Scientist: The target is a four helix bundle protein from Pseudomonadota: MKTHKRLDVWREAMLLVKLTYEVSSAFPRAELFGLTSQMLRAAISVPSNIAEGVARSSTREYAHFLSIARGSLNELNTQMEIACMLGLLPETHDVFQQLERTFRLLNGLQSSIKRKLES

The starting nanobody, numbered sequentially along its chain, is: QVQLVESGGGLVQAGGSLRLSCAASGRTSGIRIIAWFRRAPGKEREFVAAIVWIDGNTYYTDSVKGRFTISRDHAKNTVSLQMNSLRPEDTAVYYCAATSGGLSAARSKISWGQGTRVTVSA

This is the structural model for those sequences.
Amino acid sequence: MKTHKRLDVWREAMLLVKLTYEVSSAFPRAELFGLTSQMLRAAISVPSNIAEGVARSSTREYAHFLSIARGSLNELNTQMEIACMLGLLPETHDVFQQLERTFRLLNGLQSSIKRKLES
Amino acid sequence: QVQLVESGGGLVQAGGSLRLSCAASGRTSGIRIIAWFRRAPGKEREFVAAIVWIDGNTYYTDSVKGRFTISRDHAKNTVSLQMNSLRPEDTAVYYCAATSGGLSAARSKISWGQGTRVTVSA
Repeated sequence: MKTHKRLDVWREAMLLVKLTYEVSSAFPRAELFGLTSQMLRAAISVPSNIAEGVARSSTREYAHFLSIARGSLNELNTQMEIACMLGLLPETHDVFQQLERTFRLLNGLQSSIKRKLES
Repeated sequence: QVQLVESGGGLVQAGGSLRLSCAASGRTSGIRIIAWFRRAPGKEREFVAAIVWIDGNTYYTDSVKGRFTISRDHAKNTVSLQMNSLRPEDTAVYYCAATSGGLSAARSKISWGQGTRVTVSA
């Protein structure tokens, strides 16, 4: 049985969604339709695309959805850095460690899937 | 350390265009993001646009999408903000900022320019 819920990367991405909501809830209304909305969309896209990839029967499709998830994770990371530049988020916030953990796990999974495609 | 100098501000009529420039000097090899922010009188500083230095990906606040374009020139270490279809609500002091350092924002160092004024008259 294939289930994304057994994946560490999916669980860390879900925690990242939670932290992104917590971080953005304190942002001023001027950013509501700019930075906040983009951050929430990017955050949700990460675990959604991981789950979509796991549900596919093709290893190539799986790799494709993981690539989309990685793009969303890169987007979110950049948006968190912008929030930090604005002074909306302290440099020491837990979300940055969560981003790093999620990146590491996603990289490992993508490498594993790439090896399957090459064999 | 990165030093940033903005230029290109001025007075323009609604519907007009301006091109802002941000010249970076110093330890520019470590730049990760260059971004434009703006502060209108009596308001908080807000994000306008950003470009990731290494891959060229761009990000915009919703109110400027389709009107503003951020671009980079690696050879000159400059970032430009092309502002088209300007509106009176775009009136602000525009600031260039850069982050440098590691992958994490927690270890980034932020450098700010002094700002350039843009006034858009009705």

Colleague: Every structure and effect on binding here is a model's prediction, not a measurement.

Scientist: How would you categorise A106V, in the binder's CDR3 loop?

Colleague: The starting design has no reliable placement on the target, so A106 has no assignable contacts. The replacement is predicted to be about affinity-neutral. The placement stays uncertain with valine, and the starting design remains our reference.

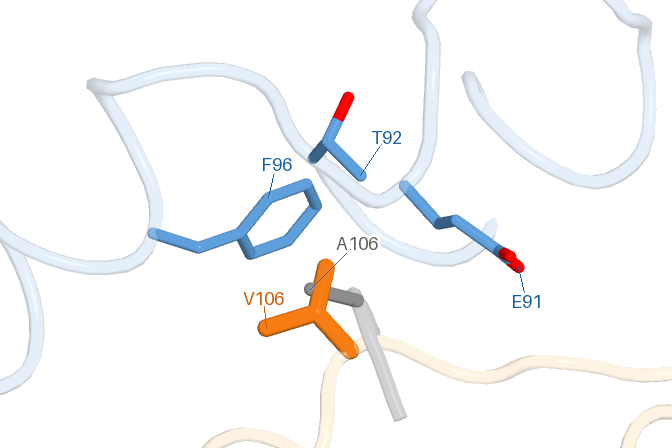
Binder replacement A106V, with the old side chain gray, the new one orange, and target E91, T92 and F96 blue. These views use one predicted model apiece and draw its polar contacts as dashes; some don't hold up in repeat predictions, and the text doesn't count them.

Scientist: In what direction, if any, would the neighbouring A105H move binding?

Colleague: The alanine's partners are likewise unknown. Predicted binding stays roughly put. The histidine rests against target E81, but that brings no clear benefit, and it is not kept.

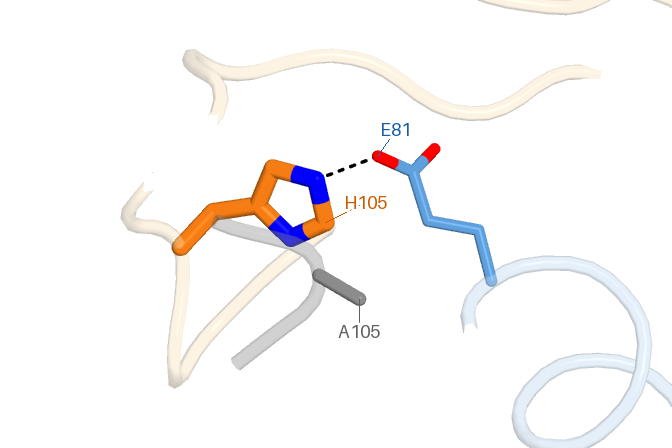
A105H beside target E81, with the old binder laid onto the new pose.

Scientist: Explain what V52L, in CDR2, does to binding.

Colleague: V52 has no dependable contacts yet. Leucine is predicted to impair binding and is dropped. Its extra bulk may be unwelcome, though there is no trustworthy pose to show why.

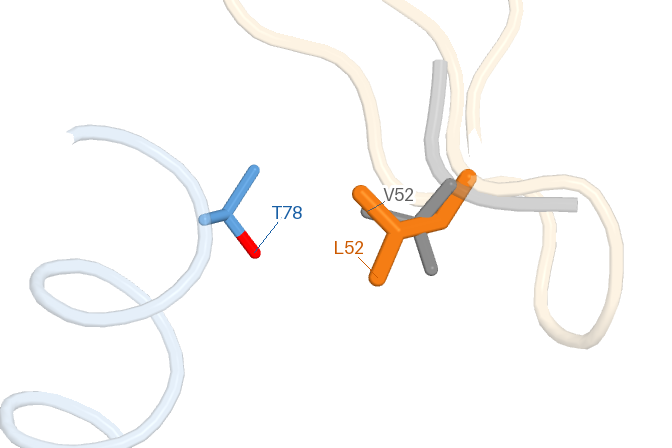
V52L shown with target T78.

Scientist: Would a variant with A97W, in CDR3, lose grip on the target?

Colleague: What A97 touches is unresolved, but yes, the modelled grip loosens. This variant does not settle into a definite pose either, so crowding by the large indole ring is only a guess. Alanine stays.

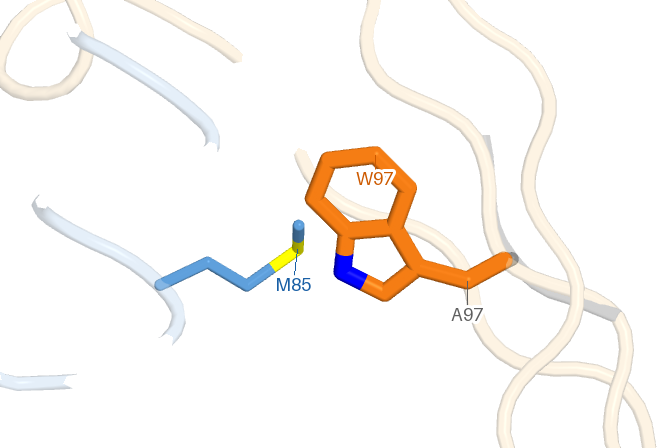
A97W near target M85, with the old binder laid onto the new pose.

Scientist: Briefly, what is the expected effect of I33K, in CDR1?

Colleague: The isoleucine's contacts are also uncertain. Lysine is expected to diminish binding, so the reference stands. A charged chain replaces a hydrophobic one, but no reliable contacts explain the loss.

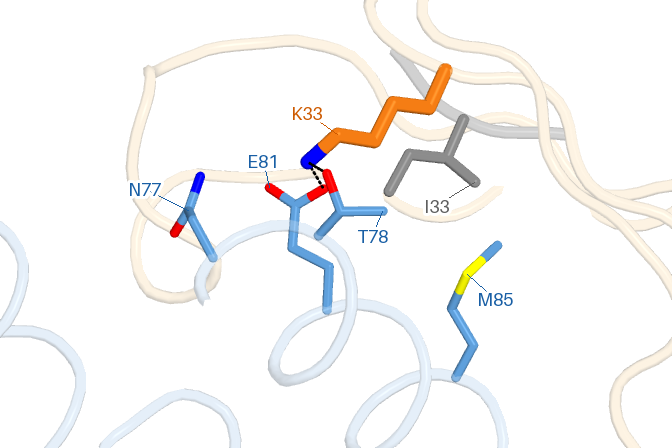
I33K with target N77, T78, E81 and M85.

Scientist: Describe the change in affinity from I33V together with S108R, in CDR3.

Colleague: Neither old residue has established partners. Predicted affinity rises, and this variant becomes the reference. The binder now has a defined pose: its V33 lies against target T78, while its R108 forms a salt bridge with target E81 and leans on F96. A shorter hydrophobic side chain and a complementary charge could both help, but the credit cannot be divided.

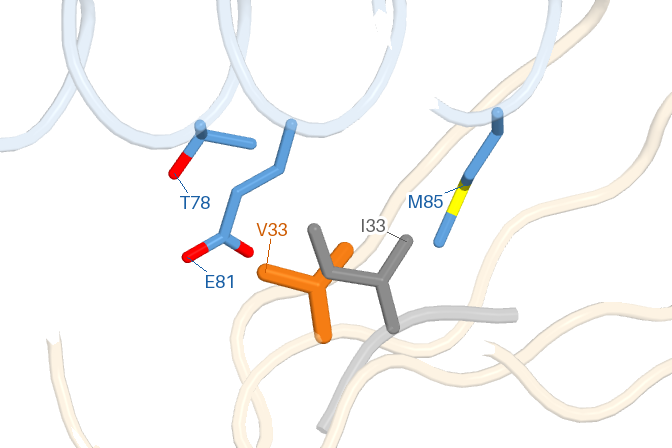
I33V with target T78, E81 and M85.

Scientist: Which category does I54S, in CDR2, fall into?

Colleague: I54 makes no consistent target contact in this reference. The replacement is computed to be essentially affinity-neutral and is not adopted. Serine finds no lasting partner either, which probably explains the indifference, although binder A105 shifts from target T92 to F96.

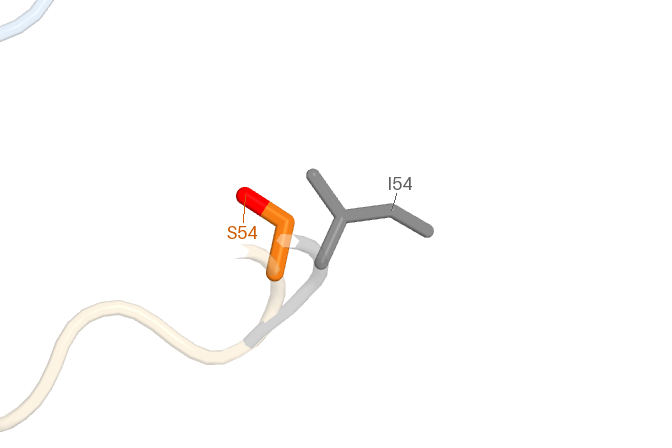
I54S, with no target residue close enough to be drawn.

Scientist: Which way, if any, does R32S in CDR1 move binding?

Colleague: R32 hydrogen-bonds to target T78 and lies against E81, forming a salt bridge with it. Predicted binding moves upward, making this the new reference. Serine only grazes target E81, and binder T99 loses its hydrogen bond to that glutamate. However, binder A105 leaves target T92, settles against F96 and Q97, and gains a backbone hydrogen bond to E100. Removing the long arginine may let CDR3 seat better, outweighing the lost polar contacts.

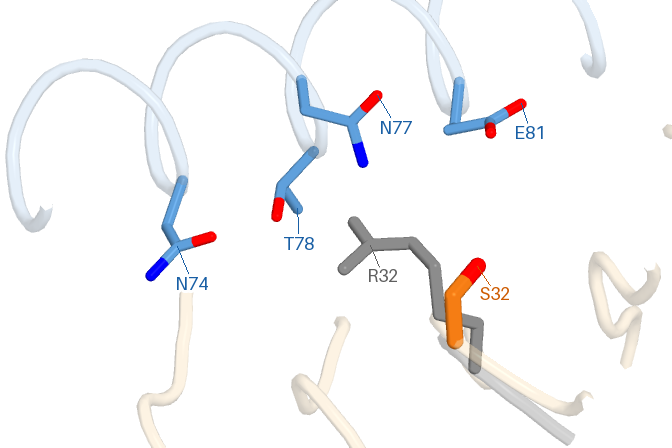
R32S with target N74, N77, T78 and E81.

Scientist: Would the binder lose grip with L103P, in CDR3?

Colleague: Binder L103 sits against target F103. Yes, the predicted grip loosens greatly, so leucine stays. Proline merely brushes target E100, and binder A105 loses its backbone hydrogen bond there. New hydrogen bonds from binder S32 and T99 to target E81 do not compensate. The likely costs are the lost hydrophobic contact and proline's restriction of the loop backbone.

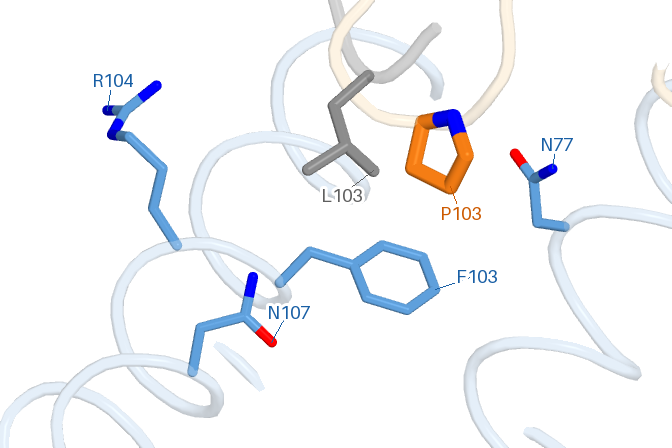
L103P with target N77, F103, R104 and N107.

Scientist: What should I expect from T99Y combined with A105W, both in CDR3?

Colleague: T99 contacts target E81 and M85, while A105 contacts target F96 and Q97 and bonds through its backbone to E100. The pair is expected to diminish binding severely and is discarded. No credible pose remains. Two large aromatics may overfill these sites, though either could be responsible alone.

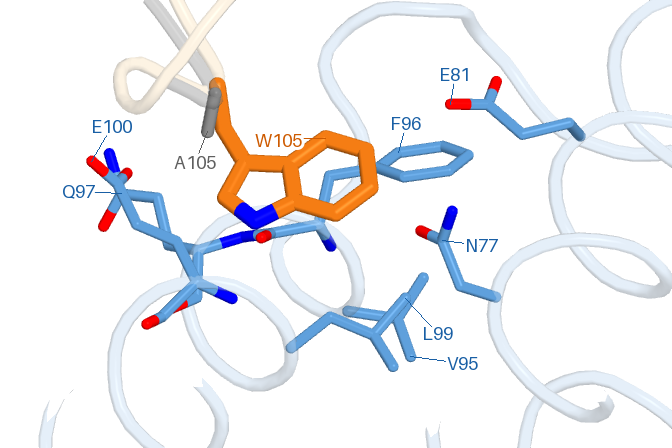
A105W laid onto the earlier design's pose, with target residues including F96, Q97 and E100.

Scientist: How does affinity change with A98Y, in the same loop?

Colleague: A98 only just reaches target M85. Predicted affinity falls sharply, and the reference is unchanged. With tyrosine, the binder's placement becomes uncertain, suggesting that a light contact need not mean there is room for a ring.

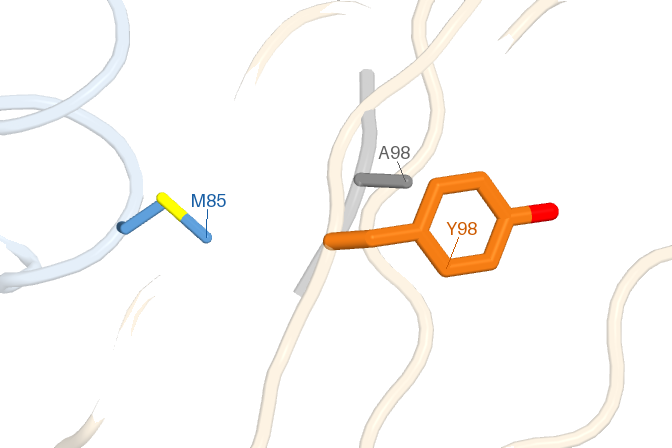
A98Y shown with target M85.

Scientist: Categorise V33L paired with L103K.

Colleague: Binder V33 rests on target T78, and binder L103 on target F103. The pair is predicted to be strongly affinity-reducing and is not kept. The defined pose disappears. Leucine might crowd the valine's site, or lysine might suit the target's aromatic ring poorly, but this variant cannot separate the two.

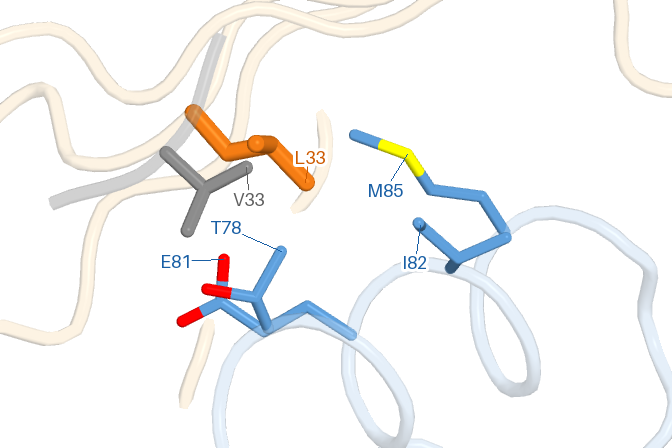
V33L with target T78, E81, I82 and M85.

Scientist: In what direction, if any, would R108T take binding?

Colleague: R108 has a salt bridge to target E81, a hydrogen bond to the E91 backbone and contact with F96. Modelled binding stays about level, so arginine is retained. Threonine nestles against target C84, E91 and F96, with a backbone-to-backbone hydrogen bond to E91. Binder S32 and T99 gain hydrogen bonds to target E81, and binder V33 reaches target M85, while binder A105 loses target F96, Q97 and E100. These changes apparently cancel, so the salt bridge seems replaceable.

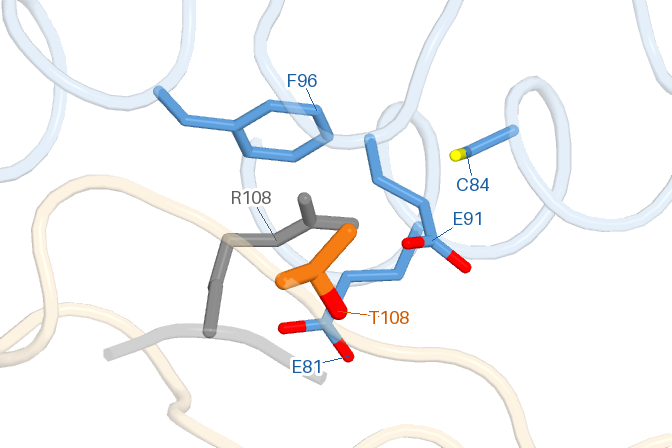
R108T with target E81, C84, E91 and F96.

Scientist: Explain what V52S, back in CDR2, does to binding.

Colleague: In the current reference, V52 presses against target T78. Serine is predicted to enhance binding greatly, and this variant becomes the reference. It only skims T78, and binder T99 regains its hydrogen bond to target E81. That bond also appears in variants that bring no improvement, so it is unlikely to be the whole reason. Since leucine here fares worse in the starting design, a smaller side chain may let the binder sit more comfortably on the helix.

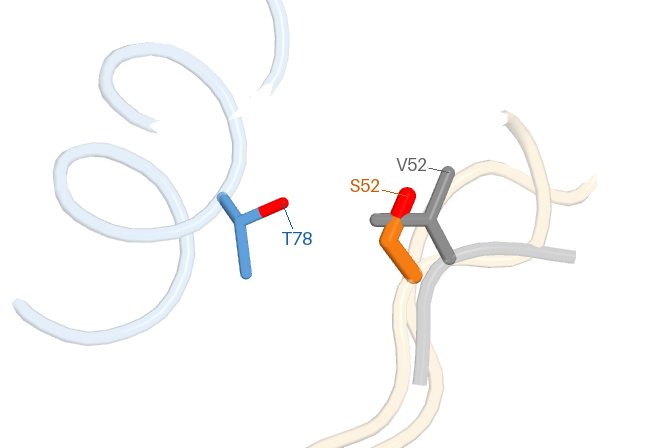
V52S shown with target T78.

Scientist: Would an A97I variant lose grip?

Colleague: A97 now lies against target M85. Yes, its grip is predicted to loosen, so alanine is kept. Isoleucine still meets M85, as binder V33 and A35 now do, and binder S32 gains a hydrogen bond to target E81. But binder F47 parts from target L86, and binder A105 from target F96 and Q97. Added bulk may tilt the interface, which would also fit the tryptophan result here.

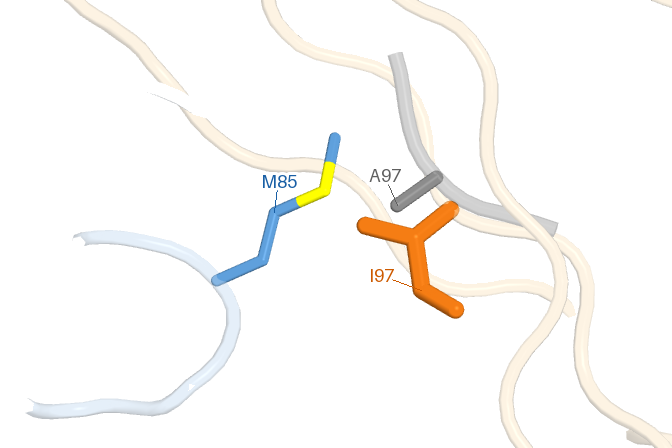
A97I shown with target M85.

Scientist: And would L103R with A106K cost the binder any grip?

Colleague: Binder L103 contacts target F103, and binder A106 lightly touches target E100. Yes, the computed grip weakens greatly, and neither replacement is kept. Arginine still meets target F103 and hydrogen-bonds to N74, but sits near the target's positively charged R70. Lysine finds no stable partner. Charge repulsion is plausible, although neither replacement is tested alone.

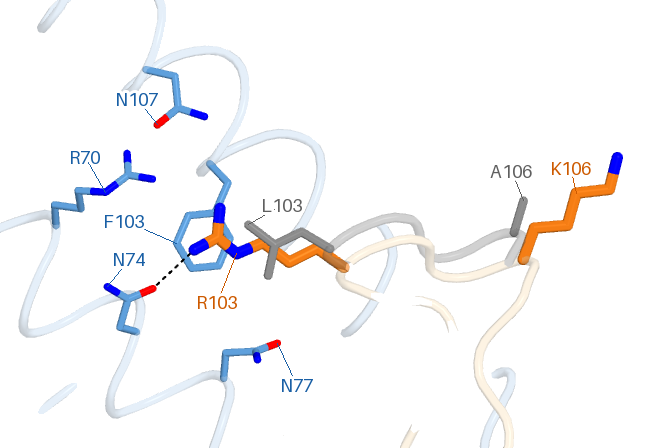
L103R and A106K with target R70, N74, N77, F103 and N107.

Scientist: Which design is best overall?

Colleague: The one carrying R32S, I33V, V52S and S108R, predicted to bind far better than the start: QVQLVESGGGLVQAGGSLRLSCAASGRTSGISVIAWFRRAPGKEREFVAAISWIDGNTYYTDSVKGRFTISRDHAKNTVSLQMNSLRPEDTAVYYCAATSGGLSAARRKISWGQGTRVTVSA

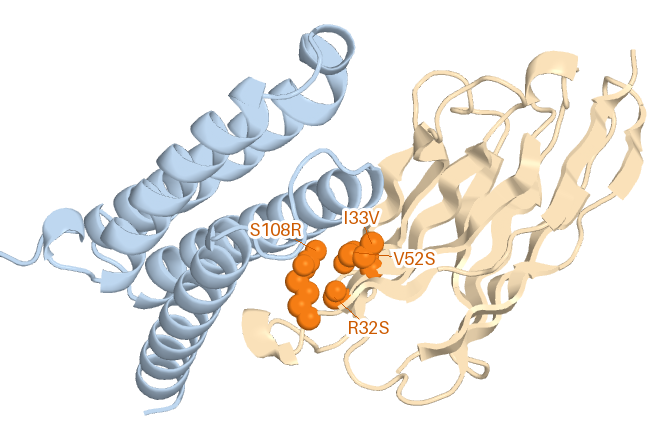
The whole final complex, with the target pale blue, the binder pale orange and side chains that differ from the start as orange spheres.

Scientist: What does this target want from a binder?

Colleague: The predictions favor hydrophobic cover for the target's helical patch of I82, C84, M85 and L86. The binder supplies it through framework F37, F47 and W112, together with A50, A97 and I110. Nearby, binder V33 meets target T78 and E81, binder Y59 meets target E75 and T78, and binder I54 now reaches target N74.

In CDR3, they favor leucine at 103 against target F103, and alanine at 105 against target F96 and Q97, with its backbone bonded to E100. Binder T99 and R108 give target E81 polar partners, although threonine serves about equally at 108.

They also favor small side chains: serine at binder positions 32 and 52, and alanine at 97 and 98. They argue against added bulk there, lysine at 33 and proline at 103. On the weaker evidence of paired replacements, they also disfavor positive charge at 103 and large aromatics at 99 and 105 together.